The binder covers a helical face of an orphan protein from Gammaproteobacteria, where leucines, valines and a phenylalanine lie among charged side chains.

Target sequence: MNSQQKSECPSFPAFPQSLNPIKKLKQRFKELWAQLDTLESTKKIVTGSLGQREVIDTGMFTSWKVKVKNLLVIACGENSQHFKAFIEGEKPSSMESEYSIKKRLGAIFEAAKEDFEGGYLVSLKQLVQAEFFESELEQAEELLNNKRWDIQIFFN

Starting binder, 68 residues: MIMKLKRIGQLLLKILRGEPFSSEDFREFMSLIRQVRNSKEGQRIIMDMLDAVVAQDISELERITNAL

The two are predicted to dock like this:
Amino acid sequence: MNSQQKSECPSFPAFPQSLNPIKKLKQRFKELWAQLDTLESTKKIVTGSLGQREVIDTGMFTSWKVKVKNLLVIACGENSQHFKAFIEGEKPSSMESEYSIKKRLGAIFEAAKEDFEGGYLVSLKQLVQAEFFESELEQAEELLNNKRWDIQIFFN
Amino acid sequence: MIMKLKRIGQLLLKILRGEPFSSEDFREFMSLIRQVRNSKEGQRIIMDMLDAVVAQDISELERITNAL
């Protein structure tokens, strides 16, 4: 697998024999995406001595952040750009509100979700290509003799 | 062979549309791939479908599948 990913999309070592692990990850992305919408609905304008500010449910936001970090490690890897961006992005800049941080983290999460789906789809294509390549190798082995060499993986 | 290719396209559409995709669906998909993998025309059509899948182009995948 070539790690020449400018967006640092996740690399999958092999497409699974079933989609059960991928289904669980896809469902988890969907759940946490829906929780982000729920979190947005908790936004309130609060008036204090320094004026008005936007606040969101802190407990829900903290829970969401922890869940997303766990998901990004499993789905993208702890060295992925998405995980690293999320860790850096949760740090407030000067007097930044939780709502501002939530918007930034939401954008990072959305990008990871989109890249997960794209990387999974590329892995599916590669799995099918391997089936076609293996068929070609089996036919070539029959033409040359019954046995030859290890099956070679086709690379573009 | 046309019916197998059409079913492959339908299974790929399930994936792109986010519809439930079970272990049985995956096994059926791979079984169909193996049944048509020795056909050059089948390979070409399937690769066109998978190019549409990677591009997440539901309309193109629908076009290919419906043309069968």

Every structure and binding effect described here is computed, and none has been measured. Each mutant is compared with the template, the best design up to that point. Initially this is the starting binder, whose second and third helices lie across the target from L121 to E138.

Owing to L50Q and V54A, the complex is predicted to weaken sharply. In the template's third helix, L50 rests against target K125 and V128, and V54 against target V122 and K125. The mutant has no reliable pose, but making one side chain polar and shortening the other probably costs hydrophobic contact.

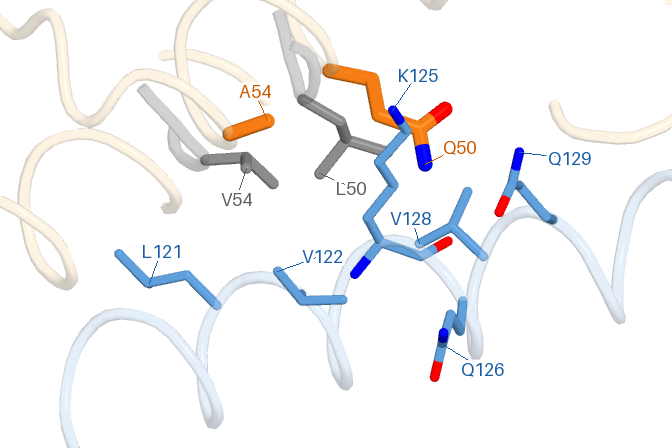
L50Q and V54A overlaid on the template pose near target V122, K125 and V128, with old side chains gray, new ones orange and target residues blue. Dashes in these pictures mark polar contacts in a single prediction; the text follows the consensus of the predictions, so the two can differ.

Predicted binding after Q43I is on par with that of the template, which stays unchanged. Glutamine and isoleucine at this third-helix position both lean on target F132, and binder I33 now reaches that ring too. The extra hydrophobicity brings no evident benefit.

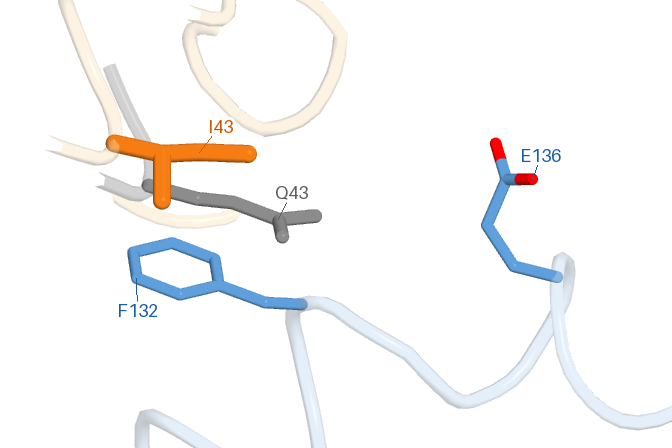
Q43I beside target F132 and E136.

In this binder, F29L with Q43Y reduces predicted binding, and the mutant cannot be placed with confidence. Template F29, in the second helix, covers target L124 and V128. Leucine may fill that space less well, or tyrosine may crowd target F132.

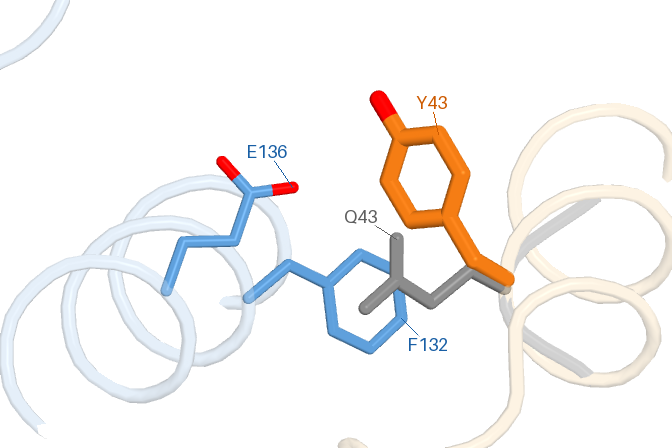
Q43Y overlaid on the template pose near target F132 and E136.

With R34K and R37F, the modelled complex weakens and its pose is uncertain. Both second-helix arginines form salt bridges to target E131, and R37 also pairs with target E138 and touches F132 and S135. Lysine keeps the charge with less reach, while phenylalanine replaces it with a rigid ring. Either swap could be responsible.

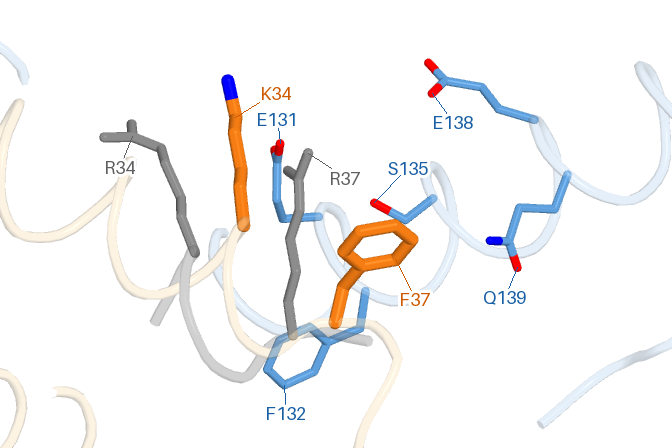
R34K and R37F near target E131, F132, S135 and E138.

Binding after S23A and L50Y is predicted to be far worse than the template's, with no dependable pose. Binder S23, in the second helix, has no lasting target contact. L50 sits against target K125 and V128, where a bulky tyrosine may not fit.

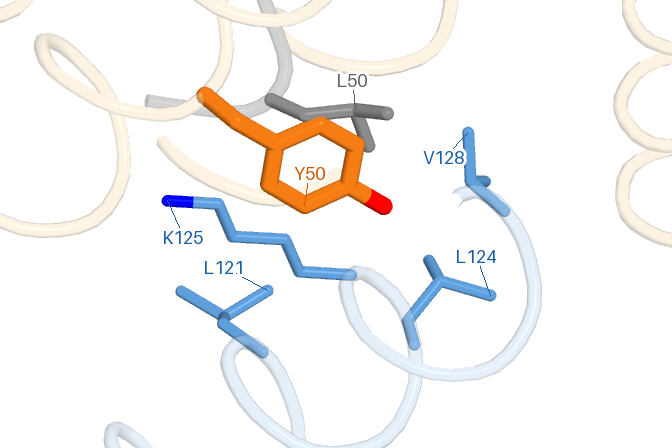
L50Y among target L121, L124, K125 and V128.

On its own, S23A does not appreciably alter predicted binding and is not kept. The pose shifts, the alanine grazes target Q17 and S18, and binder I15 meets target L19. This points to L50Y as the damaging swap in the preceding pair.

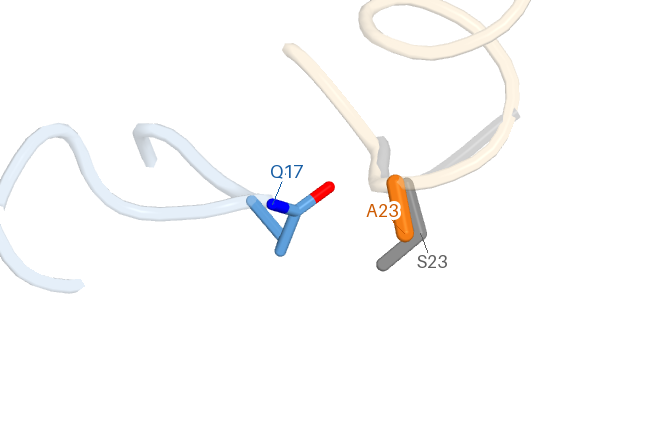
S23A near target Q17, with the template overlaid on the new pose.

Owing to F21K and M47V, the complex is expected to weaken, and no clear pose emerges. Binder F21 lies in the loop after the first helix without a stable contact, while M47, in the third helix, spans target K125, Q129 and F132. A short, branched valine probably cannot cover that distance, though the added positive charge may also matter.

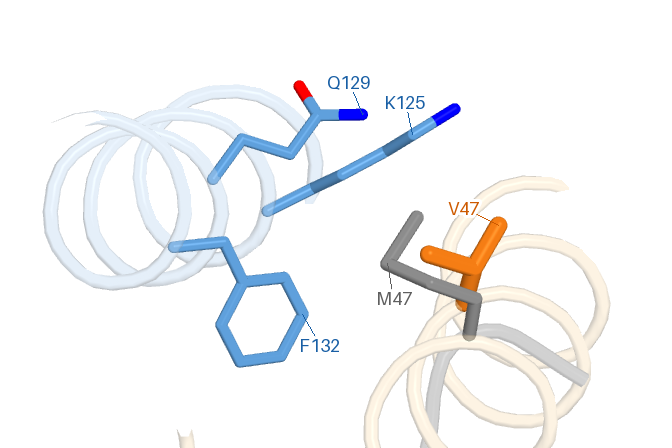
M47V near target K125, Q129 and F132.

Computed binding after M30L and I46F falls far below that of the template. Binder M30, in the second helix, lies on target L127 and E131, and I46, in the third, on target F132. The mutant's placement is unreliable, but as both swaps stay hydrophobic, shape is the likelier problem.

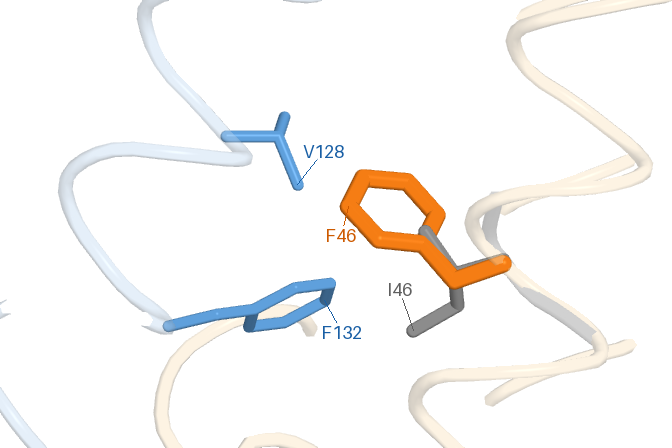
I46F overlaid on the template pose near target V128 and F132.

Together, G18Y and F29V greatly reduce predicted binding and leave the pose unresolved. Valine offers target L124 and V128 much less surface than the binder's phenylalanine does. Binder G18 has no regular contact, though its loop may need glycine's flexibility.

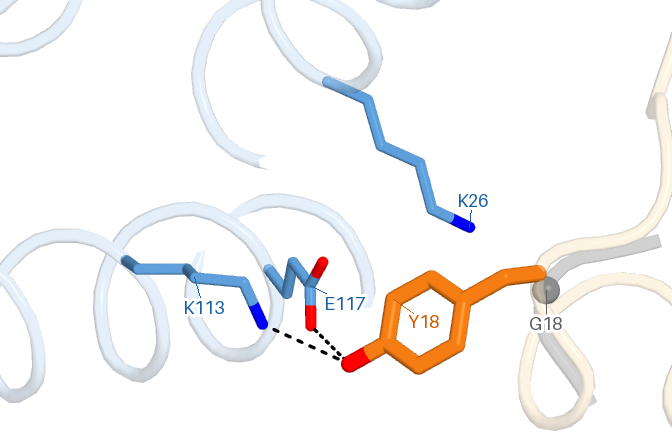
G18Y with target K26, K113 and E117.

With F29A and V54H, the modelled complex weakens severely and has no trustworthy pose. Alanine removes the ring covering target L124 and V128, and histidine brings a larger, polar group to target V122 and K125. All three smaller replacements for binder F29 accompany predicted losses, although none is tested alone.

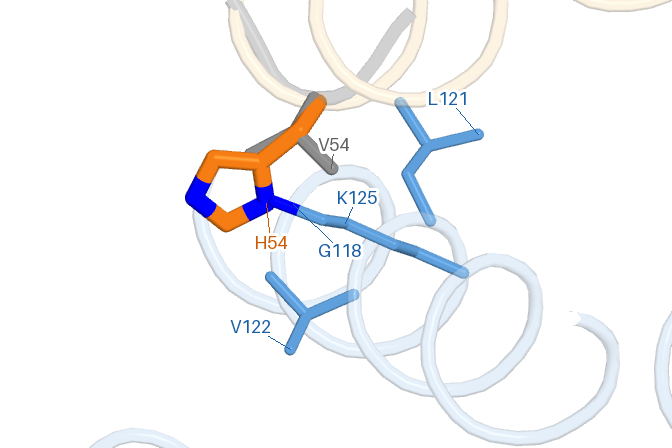
V54H overlaid on the template pose near target L121, V122 and K125.

Predicted binding after F21E is better than that of the template. Where the loop's phenylalanine has no consistent partner, glutamate forms a salt bridge with target K26, and binder S22 gains a backbone hydrogen bond to target K23. The acid appears to anchor the loop on a positively charged patch beside the main interface. This mutant becomes the template.

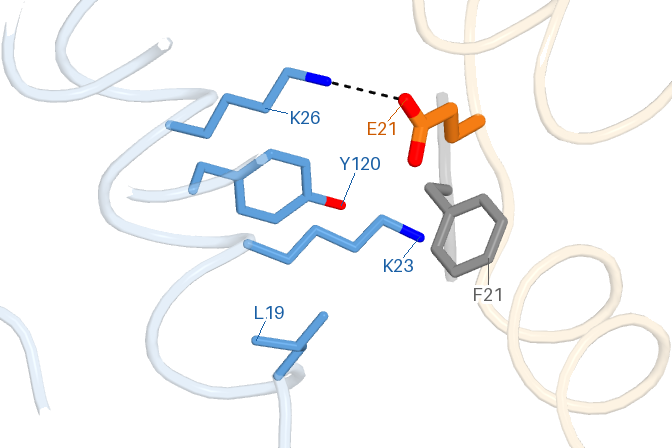
F21E near target L19, K23, K26 and Y120.

In this binder, N38H with V54K strongly reduces predicted binding, leaving no convincing pose. Template N38, in the loop after the second helix, hydrogen-bonds to target S135 and Q139, which histidine may be unable to match. Lysine at binder position 54 would put a positive charge beside target K125 and give up valine's compact fit.

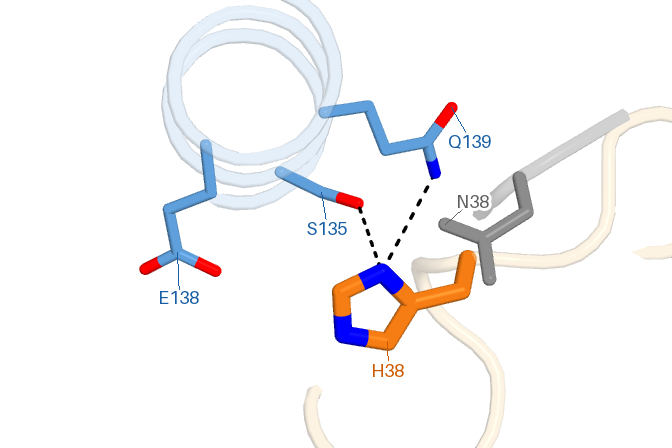
N38H near target S135, E138 and Q139.

Owing to F26M and R37A, the complex is predicted to strengthen. Binder position 26, in the second helix, trades contact with target L19 and L127 for L124. Alanine gives up the arginine's salt bridges to target E131, E134 and E138 and its contact with S135, but still touches F132. Binder I33 also reaches that ring, and binder Q43 gains a hydrogen bond to target E136. Smaller side chains may let the helices settle more comfortably, though neither swap can be credited alone. Both enter the template.

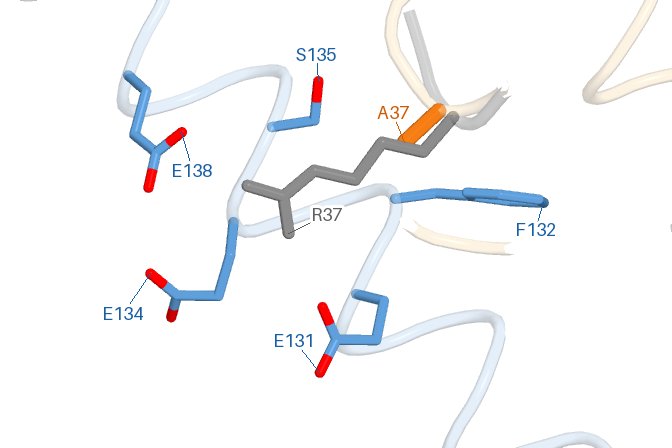
R37A near target E131, F132, E134 and E138.

Binding after E21D and A37Y is expected to be worse than the template's. The shorter acid keeps the salt bridge to target K26 but loses the hydrogen bond that binder E21 makes to target Y120 in this template. Tyrosine touches target F132 and S135, and binder N38 gains a hydrogen bond to S135, while binder Q43 loses its bond to target E136. As with R37F, a ring here accompanies a predicted loss, but the partner swap could be the cause.

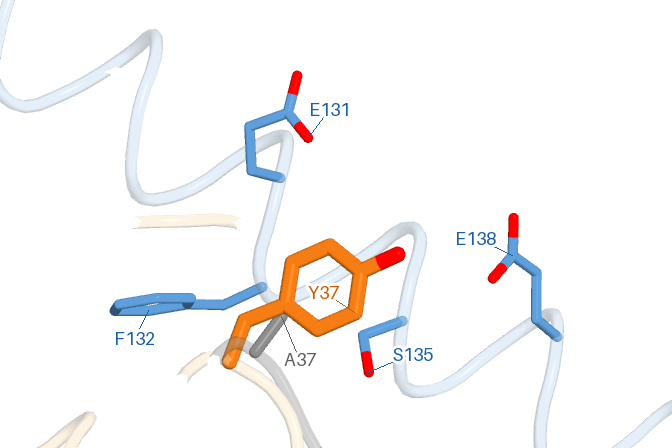
A37Y near target E131, F132, S135 and E138.

The pair P20D and S23D boosts predicted binding. In the binder's loop, D20 forms a salt bridge with target K30, where proline has no lasting contact. Binder D23 turns a glancing contact with target K23 into another salt bridge. Binder E21 now also rests against target Y120, while binder M26 leaves target L124. Matching the lysine patch with more acids is the likely benefit, and both swaps join the template.

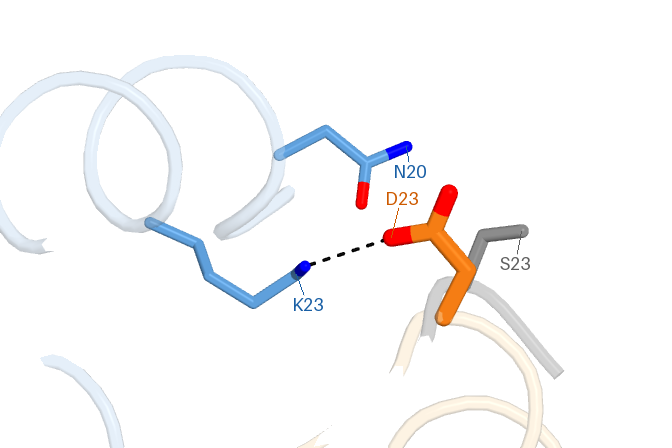
S23D beside target N20 and K23.

Owing to E21A and S22E, the computed complex weakens greatly. Alanine only brushes target L19 and K23, losing glutamate's salt bridge to target K26 and its packing and hydrogen bond with Y120. Binder E22 pairs with target K23, which serine only skims, and binder M26 meets target L19, but binder D20 loses its bridge to target K30. Net charge is unchanged, so the placement of the acid seems to be what matters.

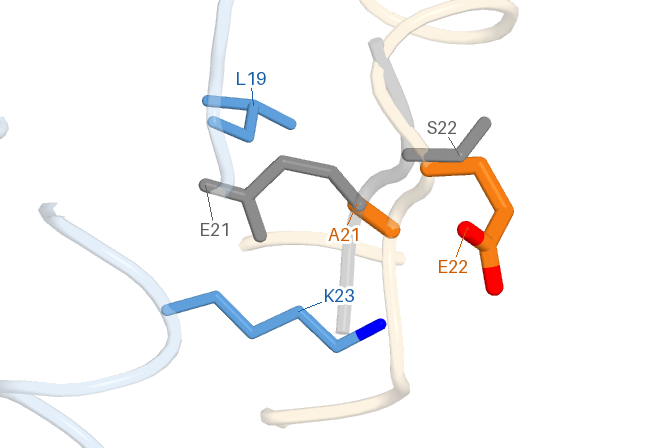
E21A and S22E near target L19 and K23, with the template overlaid on the new pose.

Predicted binding after L12A and D20E is worse than that of the template. Binder L12, in the first helix, has a faint contact with target L124 that alanine lacks. The longer acid at binder position 20 merely grazes target Q27 and K30 without a salt bridge, and binder E21 no longer packs against target Y120. Aspartate's length may suit the loop better, though losing leucine could also loosen the binder's fold.

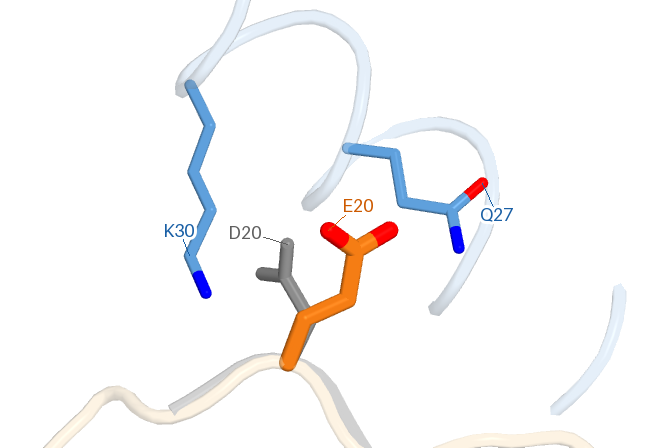
D20E near target Q27 and K30.

The best design overall carries P20D, F21E, S23D, F26M and R37A. It has a confidently modelled interface and is predicted to bind far better than the starting binder.

Final binder: MIMKLKRIGQLLLKILRGEDESDEDMREFMSLIRQVANSKEGQRIIMDMLDAVVAQDISELERITNAL

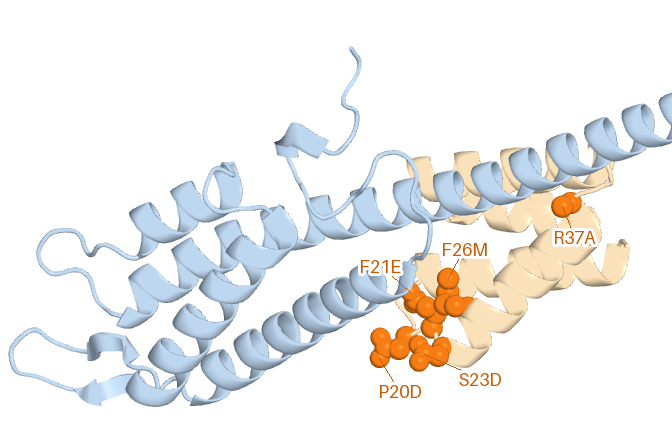
The final complex, with the target pale blue, the binder pale orange and side chains that differ from the start as orange spheres.

The predictions favor a close hydrophobic fit along the target's L121 to F132 stretch. Binder F29 supplies a ring over target L124 and V128, M30 lies on target L127, and I33, I46 and M47 gather around target F132. Binder L50 and V54 supply aliphatic surface against target V122, K125 and V128. Resizing F29, M30, I46, M47, L50 or V54, or making them polar, accompanies predicted losses wherever it is tried, though always in paired swaps. Around the edges, binder R34, K40 and D51 pair with target E131, E136 and K125, respectively.

The predictions also favor precisely placed acids facing the target's lysine patch: binder D20 for target K30, binder E21 for target K26 and Y120, and binder D23 for target K23. F21E is the only swap shown to improve predicted binding by itself. Alanine at binder position 37 is favored together with methionine at 26, despite the salt bridges it gives up. The modelled results argue against aromatic rings at binder positions 37 and 50, against changing the length of the acids at 20 and 21, and against moving the glutamate from 21 to 22.